The target is molybdopterin-guanine dinucleotide biosynthesis protein B from Alphaproteobacteria. Its site offered two stretches of backbone for strand pairing, flanked by helices and loops, and the starting design was a 73-residue minibinder with three strands and a helix. All structures and binding effects described here were computed, and none was measured.

Target sequence: MKIFGISGSSGSGKTTLLEKIIPVLCAHGIKVSTIKHTHHQFDMDKPGKDSFRQREAGAGEVMLASSKRWALLHELRDEEEPEIEKLIKHMTPVDLVLVEGFKFNNHPKIEVYRPSYGRDPLWPNDPTIVAVASDENITTDGRDILDLNDFKAISLYILDYLNLEKADA

Starting binder sequence: MKIEFKSAVSVVQLSADGKQWQVLLTLFFKDEDGRKYAALQPFERPKEEESYEEIIEREERAFVALVREILEQ

Here is the predicted structure of the unmutated complex.
């Protein structure tokens, strides 16, 4: 399992890029998950009308279930949030994990950078950013430059960077 | 109990037939005594009807509200 990051300023289009490249990667035979990590004040919608029942799910977990959906509640005895590997264990195993928003990870990353948005790029201060995907012509310190609108090229760049074997769809 | 949400993590996969976003949404929060919790919710949504960014944002807000309703009563 390989890990690769998508970084960029808020609103730059990170999540949109991830959504566009997942089908391309799947068409090449790559099993892929994305992980989005959010740190912010959560706005509260009005509570749903579902009635939830609580029941033991084992090992200190409680299942919350309704006629429409279910959830697990788990007490964390350690102070730290689970690592990426623990979070994905509840999902089907994959070849590639694409990470958005995990601060301080050392995984290689592409920065999504739109100069017209007027925000400073991240790449000058982050050596783990190996390429910059932009919607305009840009200059870097020798890092690879990608066309933000060419989702196939971005997908193939990630696969080639990680030495992941492609299959014909 | 009184809770404070800290972060959310969404794990997203495309279903085998390519038609559904399969999502595991996890909320991390603590109570007023400093005990820490995770609440996990799996779900699927049709890929063609909404972007997964829209789905994640909506479902994060809804799940936060639901967890508060259950635990802060």
């Amino acid at each position: 399992m390989k890990i690769f990051g998508i970084s960029g300023s808020s609103g730059s289009g990170k999540t949109t890029l991830l959504e566009k490249i997942i089908p391309v990667l799947c068409a090449h035979g790559i099993k892929v998950s994305t992980i989005k990590h959010t740190h912010h004040q959560f706005d509260m919608d009005k509570p749903g009308k579902d009635s939830f029942r609580q029941r033991e799910a084992g090992a200190g977990e409680v299942m919350l279930a309704s006629s429409k959906r279910w959830a697990l509640l788990h007490e964390l005895r350690d102070e730290e949030e689970p690592e990426i590997e623990k979070l994905i264990k509840h999902m089907t195993p994959v070849d590639l994990v694409l990470v958005e928003g995990f601060k301080f990870n050392n995984h290689p990353k592409i920065e999504v950078y739109r100069p017209s948005y007027g925000r400073d790029p991240l790449w000058p201060n982050d050596p783990t950013i190996v390429a910059v995907a932009s919607d305009e012509n840009i200059t870097t310190d020798g890092r690879d430059i990608l066309d933000l609108n060419d989702f196939k090229a971005i997908s193939l760049y990630i696969l080639d960077y990680l030495n992941l074997e492609k299959a014909d769809a | 109990m009184k809770i404070e949400f800290k972060s959310a993590v969404s794990v997203v996969q495309l279903s085998a037939d390519g038609k559904q976003w399969q999502v595991l949404l996890t909320l991390f929060f603590k109570d007023e005594d400093g005990r820490k919790y995770a609440a996990l919710q799996p779900f699927e949504r049709p890929k063609e009807e909404e972007s997964y960014e829209e789905i994640i944002e909506r479902e994060e807000r809804a799940f936060v509200a639901l967890v508060r309703e259950i635990l802060e009563q």

At the start, binder strand 1 paired with target T34, K36 and T38, and strand 3 with target L72, H74 and L76. Each step made mutations in the parent sequence, meaning the best binder so far, and was compared with it.

Step 1 made Q41->H and Y52->E. Q41 on strand 3 only grazed target R69, W70 and A71, while Y52 on the helix lay against target T15, E19 and I22 and hydrogen-bonded to T34. The variant was inferior by the score and could not be placed reliably. A new carboxylate beside target E19 may have been repelled.

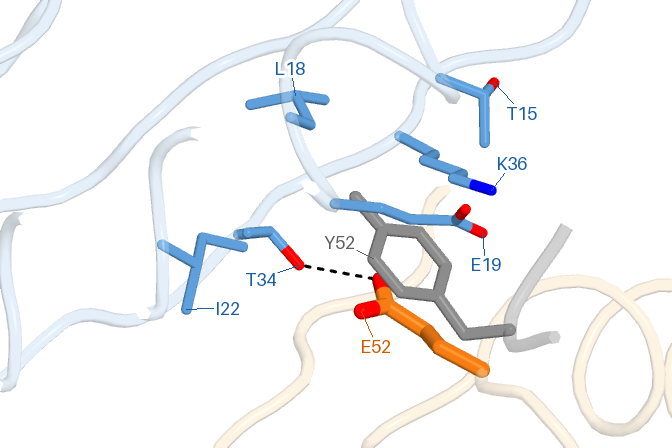
Y52->E near target T15, E19, I22 and T34, with the old side chain gray, the new one orange and target residues blue. In every panel, a dashed line is a polar contact in that particular model; a bond that most other predictions lack is treated as absent in the text.

Step 2 combined A8->G, Q13->F and F29->I. On strand 1, A8 paired with target T38, and Q13 hydrogen-bonded to target S33 and T92; F29 on strand 2 touched target L73. This was a far poorer predicted binder, with no dependable pose. Phenylalanine cannot make glutamine's side-chain hydrogen bonds and glycine tends to loosen strands, so either could have contributed.

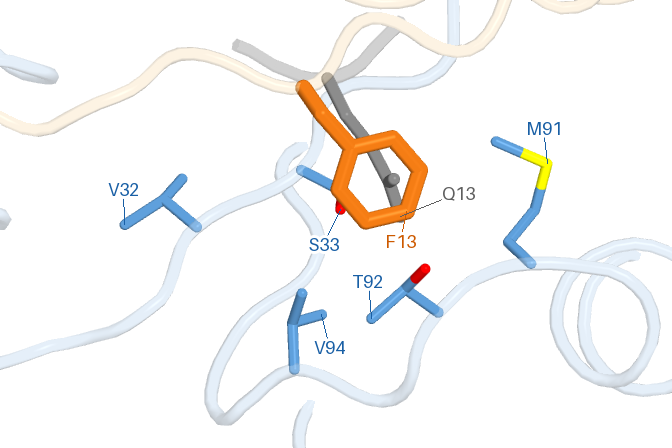
Q13->F beside target S33, M91 and T92.

Step 3 tried W21->L, L24->D and S51->D. On strand 2, W21 rested on target E19 and I22, and L24 on target H90 and M91; loop residue S51 skimmed target E19. By the score it was far inferior, and its placement was uncertain. Trading nonpolar cover for charge was a plausible cause.

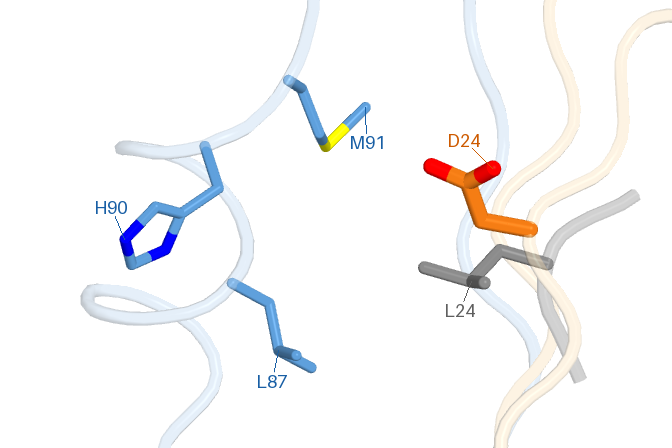
L24->D near target L87, H90 and M91.

Step 4 paired F28->W with R61->P. F28 on strand 2 sat against target L76, E81 and P82, and R61 formed a salt bridge with target D45. Predicted binding was much poorer, and no clear pose emerged. Proline may have disrupted the binder's helix, or tryptophan may have been too bulky.

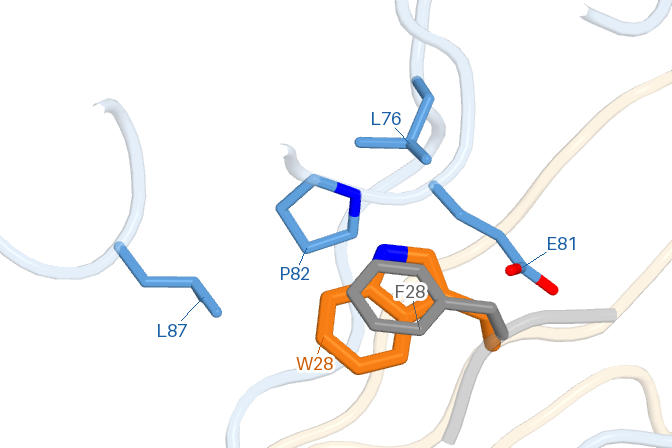
F28->W beside target L76, E81 and P82.

Step 5 made R35->H, R61->K and A65->I. R35 on strand 3 brushed target E75, and both helix residues met target D45. The score was about level, so the parent sequence stayed. K61 lost the salt bridge and I65 leaned on target M44, suggesting that the bridge was dispensable or its loss was offset.

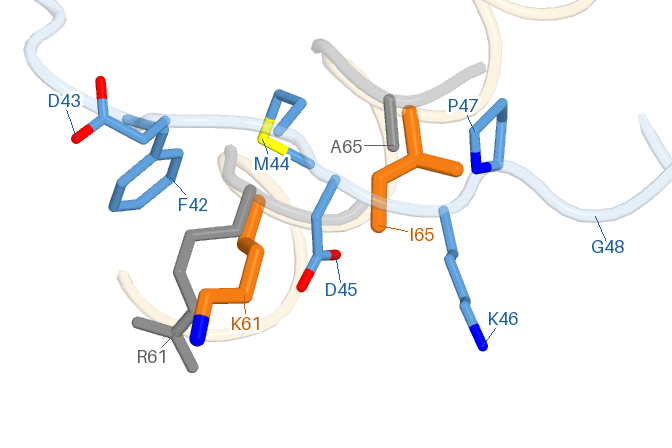
A65->I and R61->K near target M44 and D45.

Step 6 introduced E4->T, A38->E and E72->R. Neither E4 on strand 1 nor E72 on the helix had a steady contact, and A38 on strand 3 paired with the backbone of target H74. A better predicted binder resulted and became the parent sequence. T4 hydrogen-bonded to target D43, while E38 added a hydrogen bond to target H74 and packing against H74 and L76. Binder K2 also gained a salt bridge with target D43, and binder I3 paired with target M44. Removing a negative charge near target D43 may have let the strand pairing extend, though no mutation was tested alone.

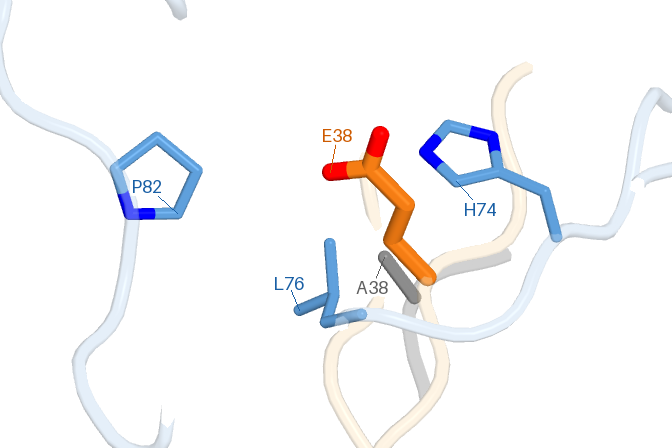
A38->E beside target H74 and L76.

Step 7 tried E38->K and Y52->L, changing the partner of target H74 and the ring on target T15, E19 and I22. The variant was neither superior nor inferior and was set aside. K38 kept its backbone pairing and packing but lost the extra hydrogen bond, and L52 gave up target I22 and T34. Those contacts seemed inessential, unless opposing effects cancelled.

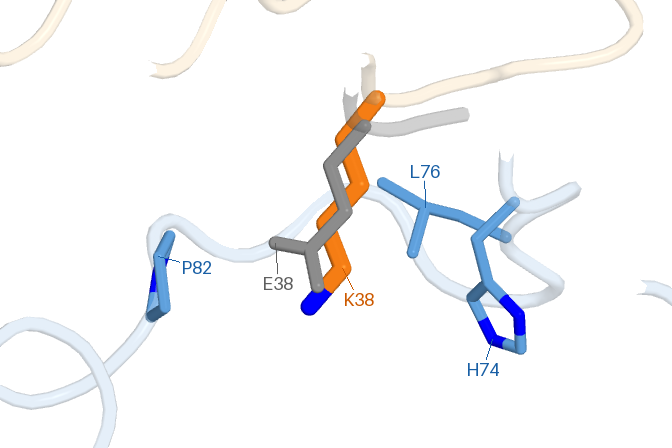
E38->K beside target H74 and L76.

Step 8 made K6->Q and K36->Q. K6 on strand 1 paired with target H40; K36 on strand 3 paired with target L76 and reached E79. Predicted binding hardly changed, and the parent sequence stood. Contact with target E79 disappeared, but both backbone pairings survived and probably mattered more.

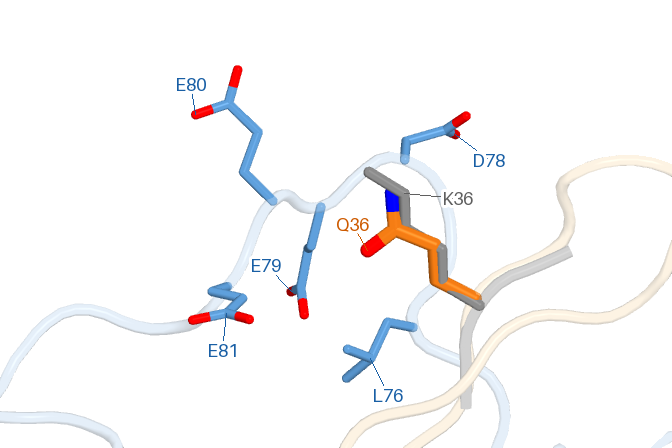
K36->Q near target L76 and E79.

Step 9 repeated K36->Q alongside M1->R and E53->Q. The terminal M1 lay on target F52, and E53 on the helix touched target T15. This combination was far inferior by the score, without a reliable pose. Since K36->Q had been tolerated, suspicion fell on the other two, perhaps on the charge replacing a nonpolar contact at position 1.

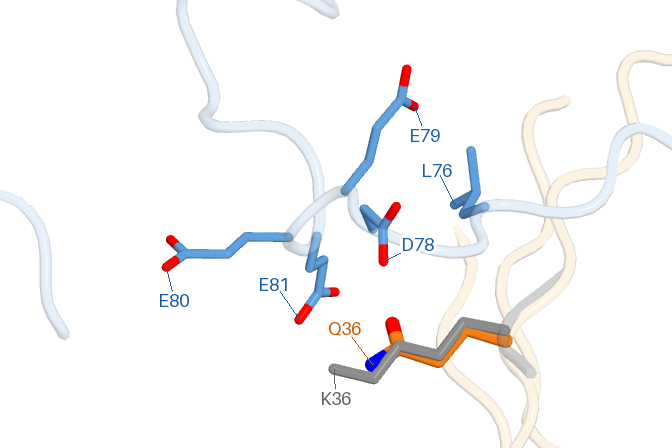
K36->Q with target L76, D78, E79 and E81.

Step 10 combined V11->A, S51->G and R68->L. V11 on strand 1 nestled among target I35, I88 and M91, S51 skimmed target E19, and R68 on the helix touched target F42 and M44. It scored about the same and was not kept. A11 made only faint contact and L68 retained target M44. New backbone pairing between binder M1 and target K46 may have compensated.

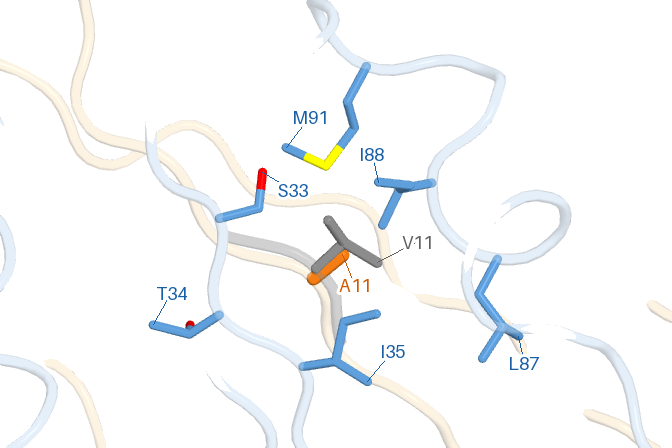
V11->A among target I35, I88 and M91.

Step 11 made V11->S, L24->I and E38->D. V11 and L24 shared the patch around target M91, and E38 held target H74. The result was a poorer predicted binder. S11 scarcely reached the target, I24 had no steady contact, and D38 lost the side-chain bond to target H74. Thinner contacts on all three strands probably added up.

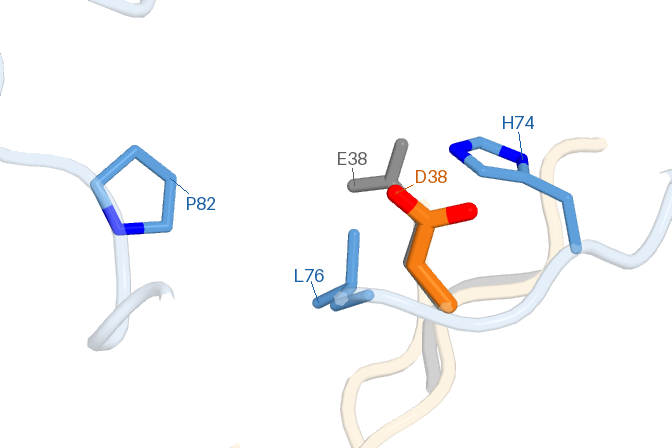
E38->D beside target H74 and L76.

Step 12 tried M1->Y, Q13->N and L40->M. M1 touched target F52, Q13 bonded to target S33 and T92, and L40 on strand 3 paired with target L72. The variant proved far inferior by the score and could not be positioned with confidence. Asparagine may have been too short for glutamine's bonds, although the other mutations could also have been responsible.

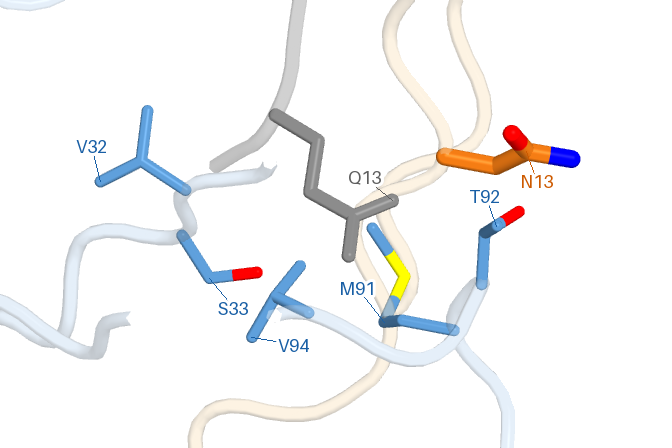
Q13->N, laid onto the parent sequence's pose, near target S33, M91 and T92.

Step 13 introduced F5->L, P42->R and K47->A. F5 on strand 1 paired with and lay against target F42, P42 on strand 3 touched target W70, and loop residue K47 grazed target P23. Superior by the score, this became the parent sequence. L5 kept the pairing and touched target H40, F42 and M44, while R42 gained a backbone hydrogen bond with target W70 and reached M91. Proline lacks an amide hydrogen, so replacing it plausibly extended the sheet, though its share of the gain was not isolated.

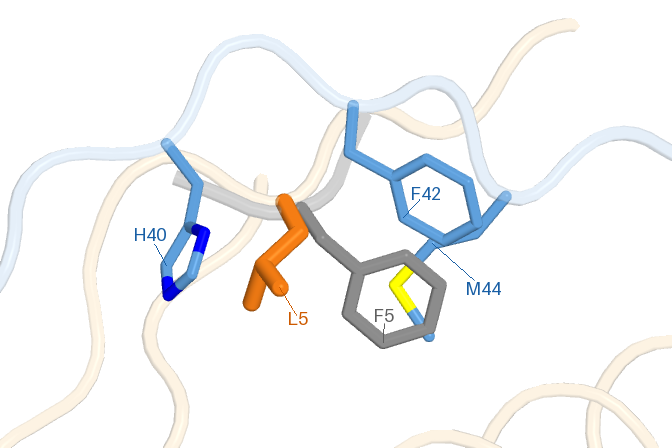
F5->L among target H40, F42 and M44.

Step 14 made K6->Q and L40->F, at residues paired with target H40 and L72, respectively. Predicted binding was poorer. F40 added packing against target L72 and H90, but binder R42 lost its hold on target W70. As K6->Q had been tolerated earlier, the large ring probably disturbed the neighbouring pairing.

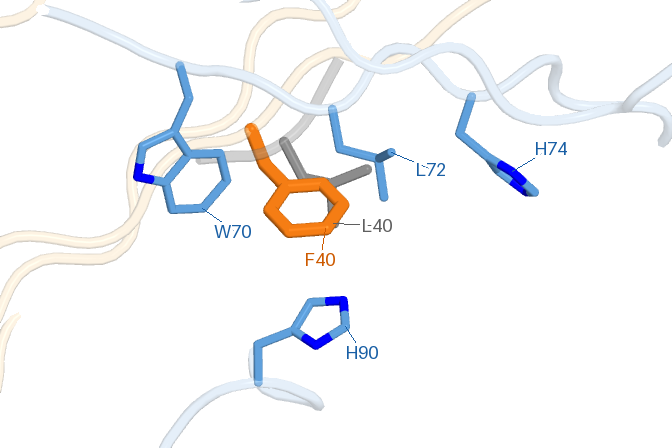
L40->F near target W70, L72 and H90.

Step 15 combined E50->A with Y52->L. Loop residue E50 had no steady contact, and Y52 still met target T15, E19, I22 and T34. This was a better predicted binder and was carried forward. A50 brushed target E19, and L52 kept target T15 and E19. The contacts did not explain the gain, although less negative charge near target E19 may have helped.

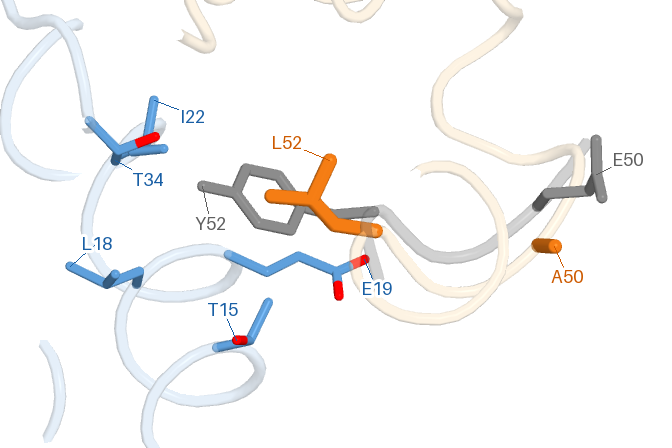
Y52->L and E50->A near target T15, E19 and I22.

Step 16 tried K6->L, Q13->S and E38->Q. K6 bonded to target H40 and Q41, Q13 spanned target S33, M91 and T92, and E38 bonded to target H74. The score marked it as far inferior. S13 kept only its bond to target S33, while L6 and Q38 retained backbone pairing but lost their side-chain hydrogen bonds. These combined losses were the likely cause.

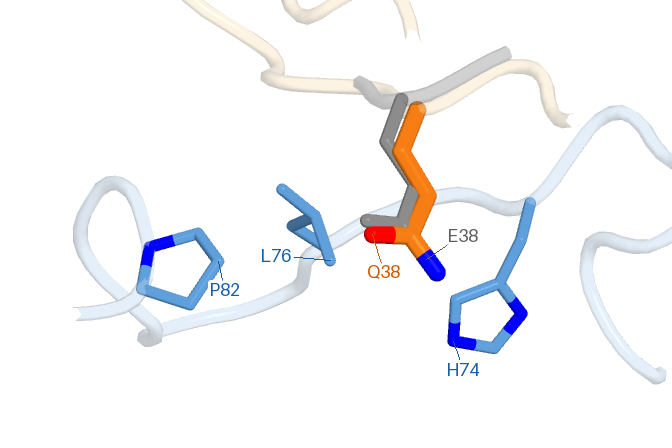
E38->Q beside target H74 and L76.

Step 17 made E53->Q and R68->W on the helix, where the old residues touched target T15 and M44, respectively. Predicted binding was essentially unchanged, and neither mutation was kept. Q53 held the same contact, and W68 spread over target M44, D45 and K46, so the added surface apparently bought little.

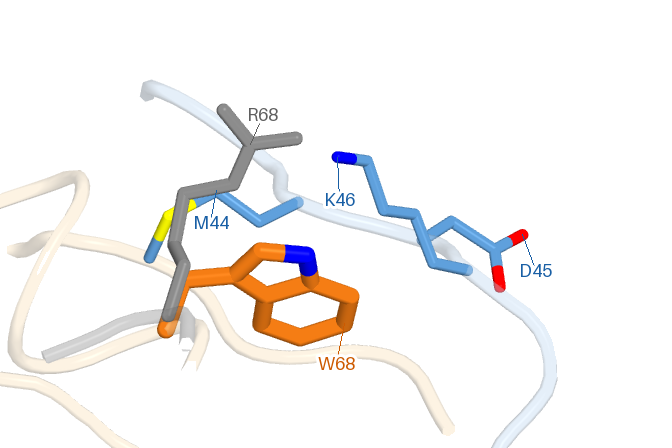
R68->W near target M44, D45 and K46.

Step 18 combined T4->E, L52->E and R72->E. T4 bonded to target D43, L52 lay on target T15 and E19, and R72 grazed target S51. It was a far poorer predicted binder. The pose shifted, those contacts vanished, and binder K2 and I3 lost their bonds to target D43 and M44. Repulsion from target D43 and E19 was a likely reason, consistent with steps 1 and 6.

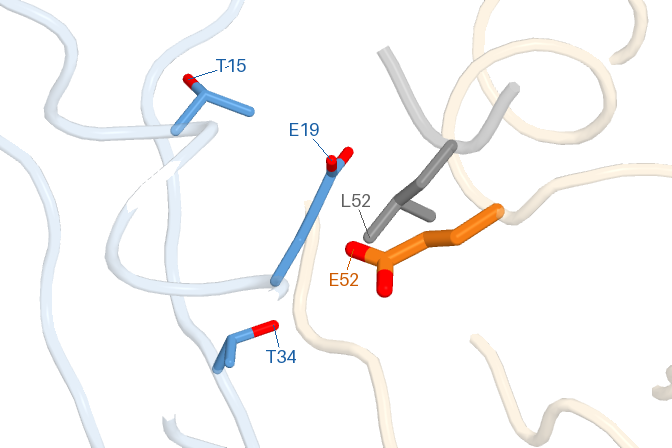
L52->E near target T15, E19 and T34.

The best design came from step 15 and carried E4->T, F5->L, A38->E, P42->R, K47->A, E50->A, Y52->L and E72->R. It was far superior to the start by the score, with a confidently predicted interface.

Final binder sequence: MKITLKSAVSVVQLSADGKQWQVLLTLFFKDEDGRKYEALQRFERPAEEASLEEIIEREERAFVALVREILRQ

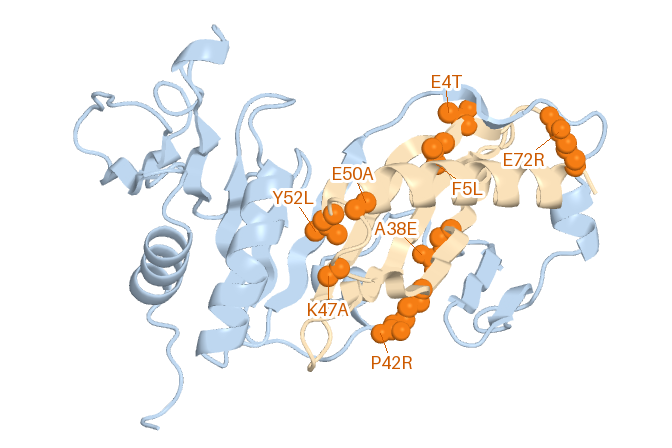
The final complex, with the target pale blue, the binder pale orange and side chains that differ from the start as orange spheres.

Overall, the predictions favored long backbone pairing along two edges: binder residues 3 to 12 against target M44 to T34, and binder residues 36 to 42 against target L76 to W70. Among polar side chains, they favored binder Q13 for target S33 and T92, K2 and T4 for target D43, and E38 for target H74, although lysine was tolerated at 38. Nonpolar binder residues suited position 5 near target F42, positions 11 and 24 near target I88 and M91, and positions 21 and 28 at the flanks, while position 52 accepted leucine or tyrosine.

The predictions disfavored acidic residues at binder positions 4, 24 and 52, proline within a pairing strand or the helix, and a bulky ring at 40. Every variant that replaced binder M1 or Q13 was also far inferior by the score. Because mutations always came in groups, each of these preferences remained an inference.